Student: The target is the DUF148 domain-containing protein from Caenorhabditis: MDVPFQNPDVLRLAELQVNPILDALNNAFDEFSRVVKARPSLTTAVIVENIREELIGFVNVITMQMNTGNVTGLVNHLLDAQNMTQKIIMVTRKIRFENGCRGFHVTD

The starting antibody Fv is: VH: QVQLQESGPGLVKPSETLSLTCTVSGFSISNYDLHWVRQAPGKGLEWLGVIQSDGSTVYNTPFTSRLTISVDTSKNQFSLKLSSVTAADTAVYYCARQEKSQGFHWGQGTLVTVSS VL: EIVLTQSPDFQSVTPKEKVTITCRASQSLMGLLHWYQQKPDQSPKLLIKHADTLESGIPSRFSGSGSGTDFTLTINSLEAEDAATYYCQQGLYYPFTFGQGTKLEIK

Backbone model:
Amino acid sequence: MDVPFQNPDVLRLAELQVNPILDALNNAFDEFSRVVKARPSLTTAVIVENIREELIGFVNVITMQMNTGNVTGLVNHLLDAQNMTQKIIMVTRKIRFENGCRGFHVTD
Amino acid sequence: QVQLQESGPGLVKPSETLSLTCTVSGFSISNYDLHWVRQAPGKGLEWLGVIQSDGSTVYNTPFTSRLTISVDTSKNQFSLKLSSVTAADTAVYYCARQEKSQGFHWGQGTLVTVSS
Amino acid sequence: EIVLTQSPDFQSVTPKEKVTITCRASQSLMGLLHWYQQKPDQSPKLLIKHADTLESGIPSRFSGSGSGTDFTLTINSLEAEDAATYYCQQGLYYPFTFGQGTKLEIK
């Protein structure tokens, strides 16, 4: 998707979206971590830490692009962060459903 | 076993450059992010900057014009230089290591006094 | 820059009692909130990493909790040796920042 420079404030508009987008990503990760840790294991701990490191990578790249004025990079990584947020939410819903199913017995 | 030890002059004159070295034992510094933090007497902790395992540096905003952090992997050391010091730079200076997104493991600290 | 606000600034506490210290962040931290203990004339010591994970060698009376912007350090049965200043630290956004500290004293 092209982002046309019809408005000279495109960088400023992108910068205004950084905090809301990263907050949503952070909140999605927090809920993911909580749901996964409801059934703790060595495997779940490794999964949570690996995803955390990947998301820290998003934060670092977005911060660098904002500080260097890389508008195209910033917009693209903000979109990627939004997509990652939705993927995390979807995976969390699937895991929450599976945890709920495991809490039911045949006689329930 | 794993230790970080700060060294350098305890007294520095105003307008001169504060220079400290952190000597590390028990791990190779090339695998970690390496930080400097300071604490003025009776005050809280202030993060100064980092040199990351890939050699890149990030400095806290007030120090960007005065601070240099560098590494010497052959000596397993990293260093801090803070130029144009004033009495406000009097503090205990700590080096610290960080593995990935983990917390800090700290050196013993060294007091640097800036006085004429 | 992320501001961390600790509460209380100071607390005088009787041994064996439960102590709770809070840290509120100006932005969500993805659980990258660490707790340190600093005894007089000593360097800070890592107690809790990632909000809730006890560092190896730290007594089990220490625990951490919280997510988003609100975090808590708990000492479930205070010992005399726990008299110290406690700091929270965020490790998500550069520059890394610390709370102002909470000083605990023994009555």

Every structure and outcome here reflects how a prediction model sees the interface, and none is a laboratory measurement.

Numbering each chain sequentially, what happens with heavy T57I and light M30I?

Tutor: Predicted binding is stronger. Light Ile30, in CDR-L1, keeps methionine's packing against target Asn26, Phe29 and Leu55 and its backbone hydrogen bond to Arg52, but leans on Arg52 in place of Ile56. Heavy residue 57, in CDR-H2, goes from no steady contact to grazing target Asn67.

Nearby, heavy Gln52 gains a hydrogen bond to target Asn60, and heavy Val58 meets target Met64. Light Ser28 replaces light Gly68 in bonding to target Asp30. Neither mutation can be credited alone, and this mutant becomes the parent.

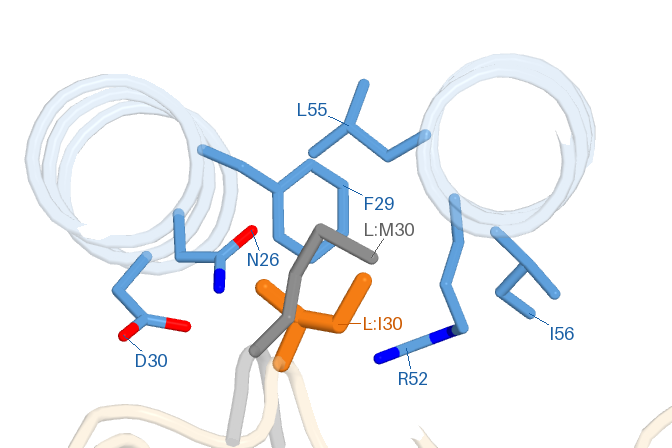
Light M30I beside target Asn26, Phe29, Arg52 and Leu55, with the old side chain gray, the new one orange and target residues blue. Dashes in these pictures mark polar contacts in a single prediction; the text follows the consensus of the predictions, so the two can differ.

Student: What about light I30V with light L92I?

Tutor: That is a large predicted loss. In the parent, light Ile30 sits against target Phe29 and Leu55, and light Leu92, in CDR-L3, against target Ile56 and Val59. The mutant cannot be placed reliably. Both replacements stay hydrophobic, so exact shape may matter at one site or both.

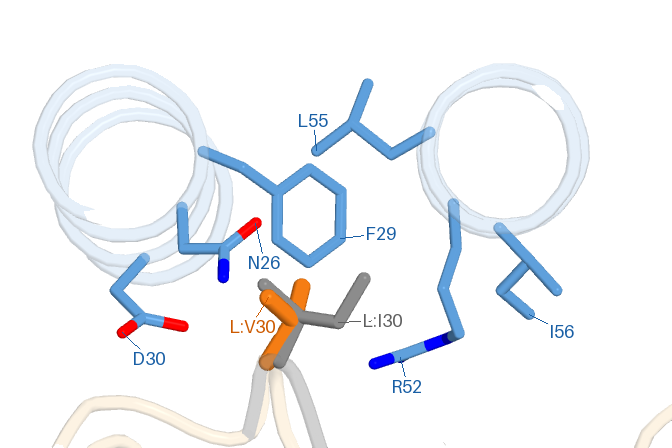
Light I30V laid onto the parent's pose, near target Phe29, Leu55 and Ile56.

Student: And light G31Q alone?

Tutor: Computed binding goes down sharply. Light Gly31 only brushes target Arg52, yet glutamine leaves no trustworthy pose. This part of CDR-L1 may need glycine's small size or backbone freedom.

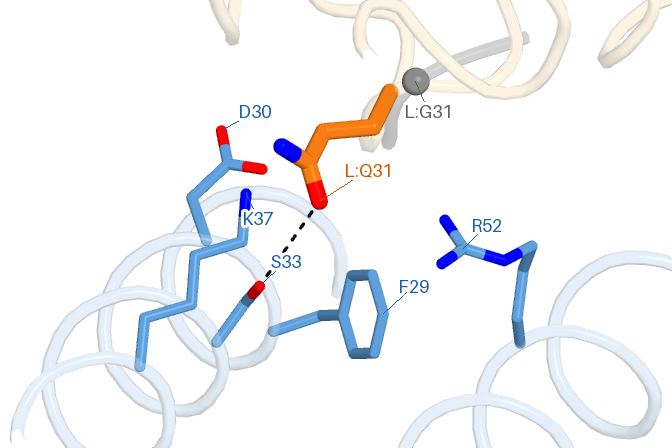
Light G31Q with target Phe29, Ser33, Lys37 and Arg52.

Student: How do heavy Q52F and heavy S101L fare?

Tutor: The modelled interaction gets much weaker. Heavy Gln52 bonds to target Asn60 in the parent, while heavy Ser101, in CDR-H3, skims target Glu53 and Ile56. Greasy bulk may suit these partly polar sites poorly, but there is no dependable pose to check.

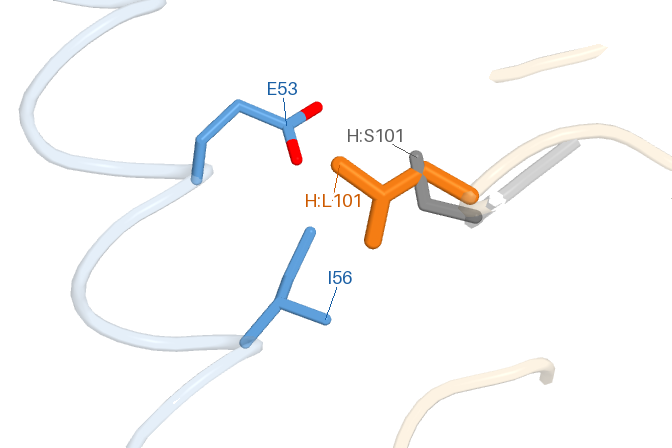
Heavy S101L laid onto the parent's pose, beside target Glu53 and Ile56.

Student: What does light S28W do?

Tutor: This mutant is expected to be a far weaker binder. Light Ser28, in CDR-L1, hydrogen-bonds to target Asp30 and has a backbone bond with Asn26. With tryptophan, no convincing arrangement emerges. Its large ring probably does not fit so close to the target helix.

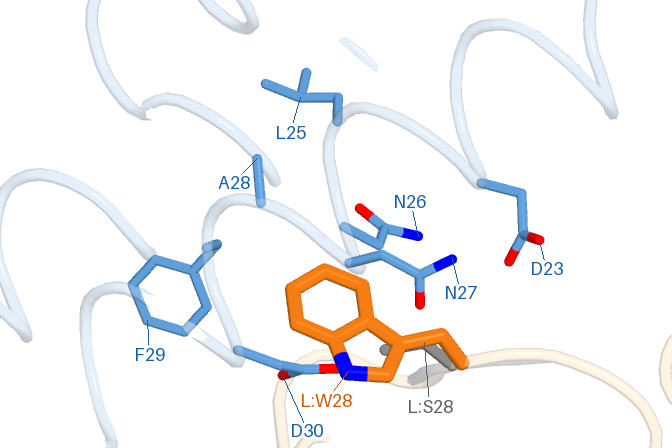
Light S28W laid onto the parent's pose, near target Asn26, Asn27 and Asp30.

Student: Suppose we combine heavy S56D, light S28T and light Y94D?

Tutor: Predicted binding is much weaker, and the placement is uncertain. Besides altering light Ser28, this removes the light Tyr94 ring that rests on target Thr63 and Met64, and charges heavy residue 56, which grazes that same methionine. Carboxylates beside a hydrophobic side chain could be costly, though the effects cannot be separated.

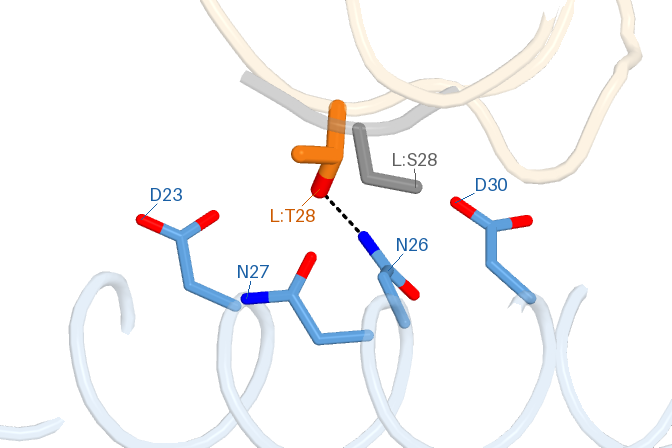
Light S28T with target Asp23, Asn26, Asn27 and Asp30.

Student: What comes of heavy I29V and heavy Q52T?

Tutor: A predicted loss. Heavy residue 29, in CDR-H1, has no steady contact before or after. Heavy Thr52 loses glutamine's bond to target Asn60, plausibly because it is too short, although an indirect effect of I29V remains possible.

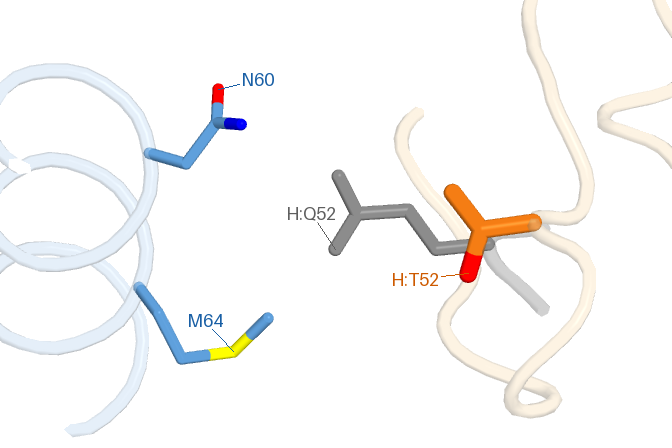
Heavy Q52T with target Asn60 and Met64.

Student: And heavy Q52S with heavy S101R?

Tutor: Computed binding goes down a long way. Heavy Arg101 turns a glancing contact into a salt bridge with target Glu53 and packing on Ile56, and light Ser28 settles against target Asn26. But heavy Ser52 no longer reaches target Asn60, and heavy Val58, light Ile30 and light Leu92 lose packing on target Met64, Arg52 and Ile56, respectively. The new charge pair apparently cannot repay those losses.

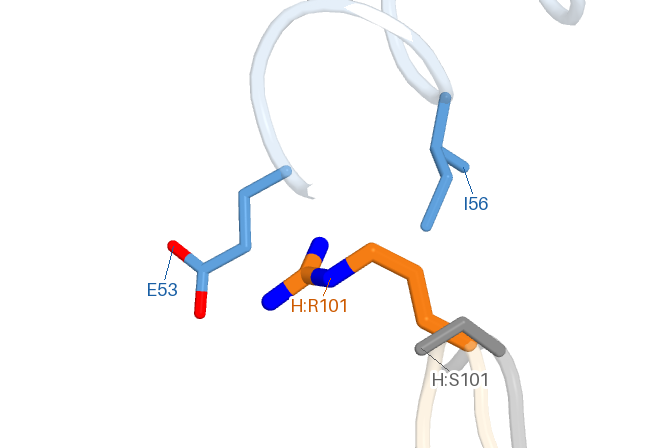
Heavy S101R with target Glu53 and Ile56.

Student: How about light S28H and light Y94S?

Tutor: The predicted loss is large, with no reliable pose. Histidine puts a ring where light Ser28 bonds to target Asp30, and serine removes the ring covering target Thr63 and Met64. Either crowding or lost packing could be responsible.

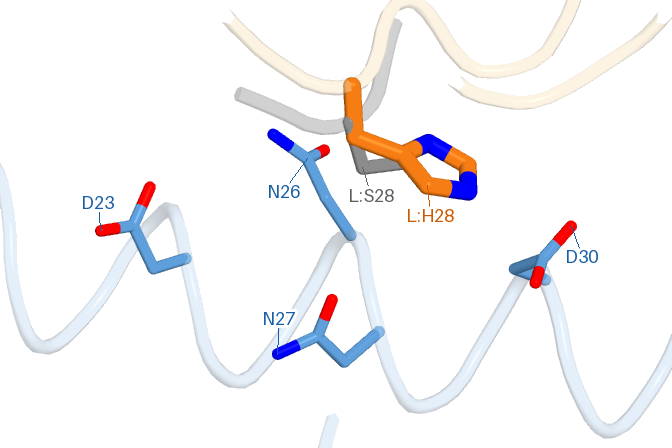
Light S28H with target Asn26, Asn27 and Asp30.

Student: What happens with heavy S56W and light I30W?

Tutor: The modelled interaction gets weaker, and the antibody adopts a different pose. Light Trp30 leaves the target's Phe29 patch for a surface including Leu13, Ile21, Val75 and Leu78. Heavy residue 56 moves from target Met64 to Lys87 and Met90. Perhaps the original site cannot accommodate so much bulk.

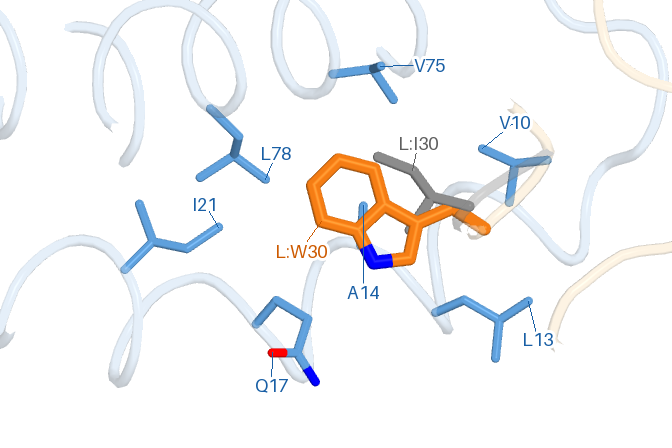
Light I30W, with the parent laid onto the mutant's pose, near target Leu13, Ile21, Val75 and Leu78.

Student: And S28T, L92H and Y93H, all in the light chain?

Tutor: This is expected to be a much weaker binder, and its position is unresolved. In the parent, light Leu92 and Tyr93 together cover target Leu22, Ile56 and Val59, and the tyrosine bonds to target Asn26. Polar histidines probably match that surface poorly, and a branched threonine at light 28 may add to the cost.

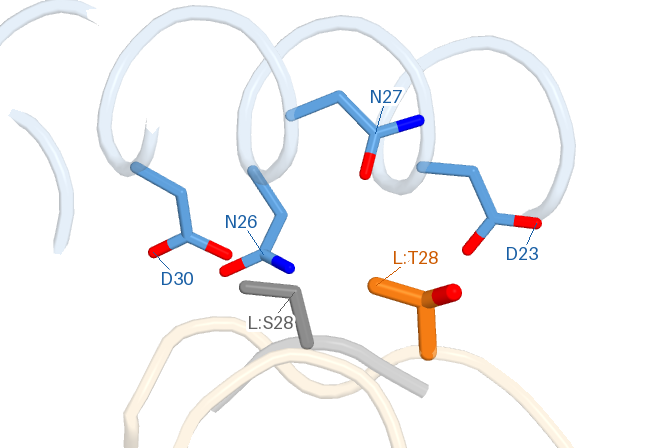
Light S28T near target Asp23, Asn26 and Asp30.

Student: What do light Q27Y and light I30S give?

Tutor: Far weaker predicted binding, without a credible pose. Light Gln27 only skirts target Asn19 and Asp23, whereas light Ile30 nestles against target Phe29 and Leu55. Losing that hydrophobic packing is a likely cause, but the tyrosine could contribute.

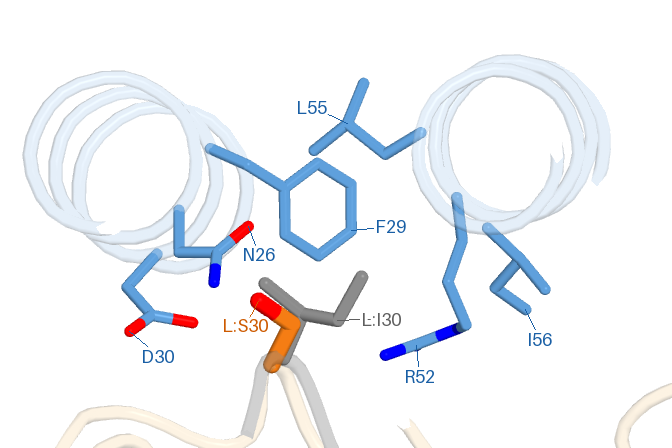
Light I30S laid onto the parent's pose, near target Phe29, Arg52 and Leu55.

Student: What about heavy S101G, light S28G and light L32N?

Tutor: Computed binding is about unchanged, though the pose shifts. Light Gly28 keeps the backbone bond with target Asn26 but loses Asp30. Light Asn32 and heavy Gly101 still touch target Ile56 but release Arg52 and Glu53, respectively, and light Ile30 also stops packing on target Arg52.

Target Asn60 trades its bond to heavy Gln52 for backbone bonds with light Gly91 and Leu92, while light Tyr93 reaches target Thr63. Gains and losses seem to cancel, and the parent stays.

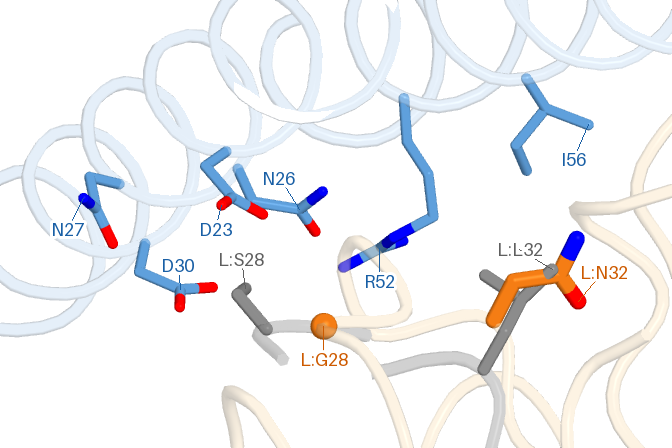
Light S28G and L32N with target Asn26, Asp30, Arg52 and Ile56.

Student: And heavy S56Y by itself?

Tutor: Predicted binding is weaker. Where serine merely grazes target Met64, tyrosine lies against it and bonds to Asn67. However, heavy Val58 loses target Met64 and light Tyr94 loses target Thr63, suggesting that the ring displaces useful neighbors.

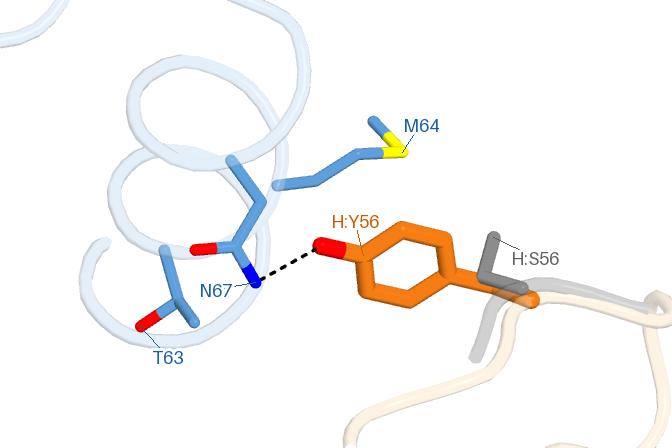
Heavy S56Y with target Thr63, Met64 and Asn67.

Student: What does light T53K do?

Tutor: It brings a predicted gain and becomes the parent. Neither threonine nor lysine at this CDR-L2 position touches the target steadily in this comparison, so the contacts do not explain the result.

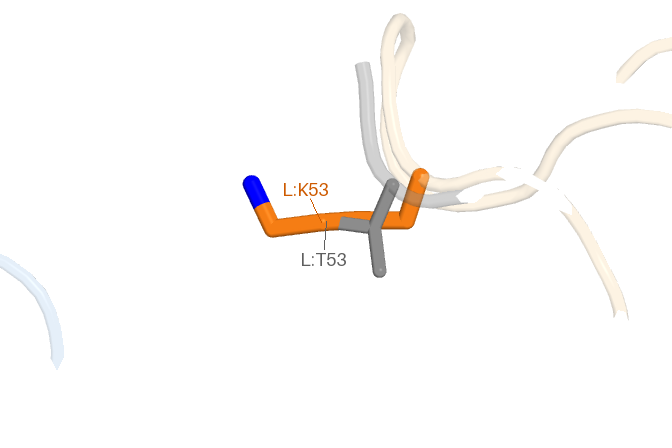
Light T53K, with no target residue close enough to draw.

Student: How do heavy S56N, heavy V58L and light L32A fare?

Tutor: Computed binding goes up, making this the new parent. Heavy Asn56 rests on target Met64, which serine only brushed, and heavy Leu58 extends valine's Met64 contact to target Asn67. Light Ala32 keeps target Ile56 despite shrinking.

Heavy Gln52 also meets target Met64, light Ile30 shifts its packing from target Arg52 to Ile56, and light Gly31 gains a backbone bond with target Arg52. Light Ser28 loses its backbone bond with target Asn26. Modest growth in CDR-H2 and trimming in CDR-L1 may improve the fit, but no mutation is isolated.

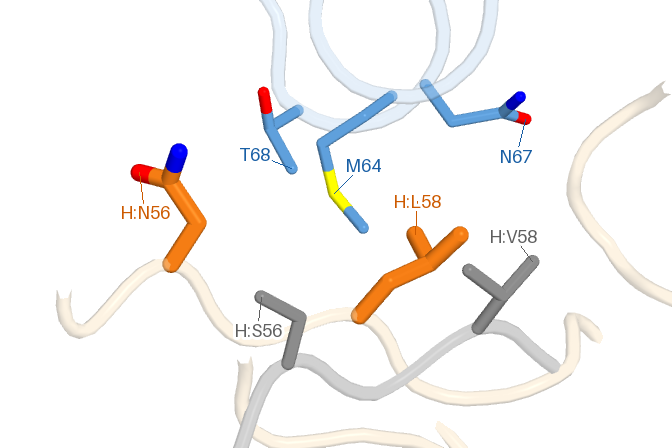
Heavy V58L and S56N with target Met64, Asn67 and Thr68.

Student: And light H50Y?

Tutor: The modelled interaction stays about level, so the parent is kept. Either ring at this CDR-L2 position lies against target Glu53 and Ile56, and the hydroxyl adds no evident bond.

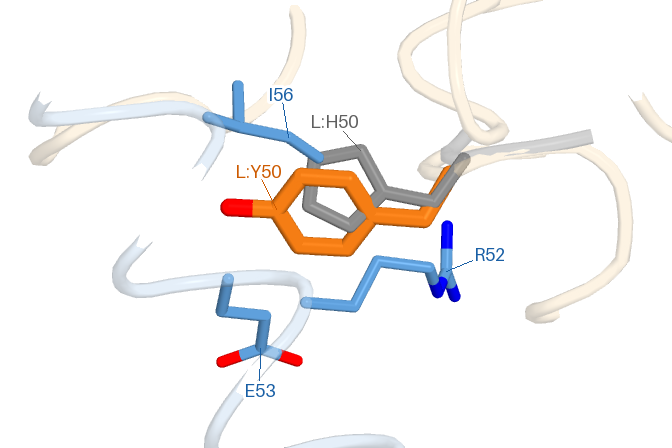
Light H50Y with target Arg52, Glu53 and Ile56.

Student: Which design comes out best overall?

Tutor: The one carrying heavy S56N, T57I and V58L with light M30I, L32A and T53K. Its interface is confidently modelled, and its predicted binding is far stronger than the starting design's.

Its sequence is: VH: QVQLQESGPGLVKPSETLSLTCTVSGFSISNYDLHWVRQAPGKGLEWLGVIQSDGNILYNTPFTSRLTISVDTSKNQFSLKLSSVTAADTAVYYCARQEKSQGFHWGQGTLVTVSS VL: EIVLTQSPDFQSVTPKEKVTITCRASQSLIGALHWYQQKPDQSPKLLIKHADKLESGIPSRFSGSGSGTDFTLTINSLEAEDAATYYCQQGLYYPFTFGQGTKLEIK

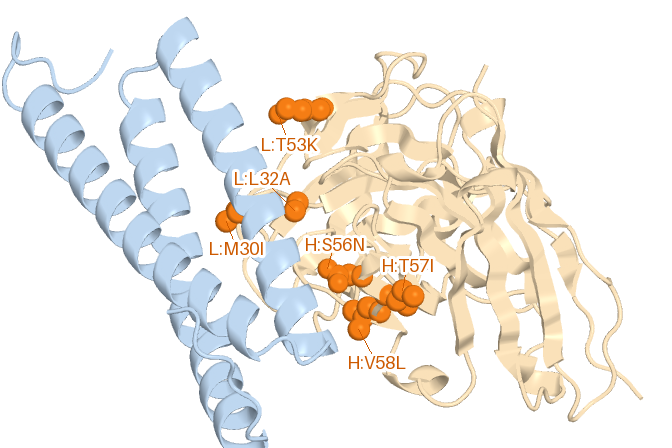
The whole final complex, target pale blue and binder pale orange, with side chains that differ from the start as orange spheres.

Student: So what does this target want from a binder?

Tutor: The predictions favor closely fitted hydrophobic side chains along its helices. Light Ile30 covers target Phe29, Leu55 and Ile56, and light Leu92 covers target Ile56 and Val59. The aromatic light Tyr93 and Tyr94 span target Leu22, Val59, Thr63 and Met64, while the medium-sized heavy Gln52, Asn56 and Leu58 gather around that methionine.

Around this packing, they favor small residues at light 28, 31 and 32, with hydrogen bonds from CDR-L1 to target Asp30 and Arg52 and from CDR-L3 to target Asn60. They also favor light Lys53, which in the final model forms a salt bridge with target Glu49, despite the like charge of target Arg52 nearby.

They disfavor bulk at light 28 and 31 and large rings at heavy 56. Judging only from combined mutations, it also seems best to avoid replacing light Ile30, light residues 92 to 94 or heavy Gln52. An added salt bridge or hydrogen bond can still come with a predicted loss when neighboring packing gives way.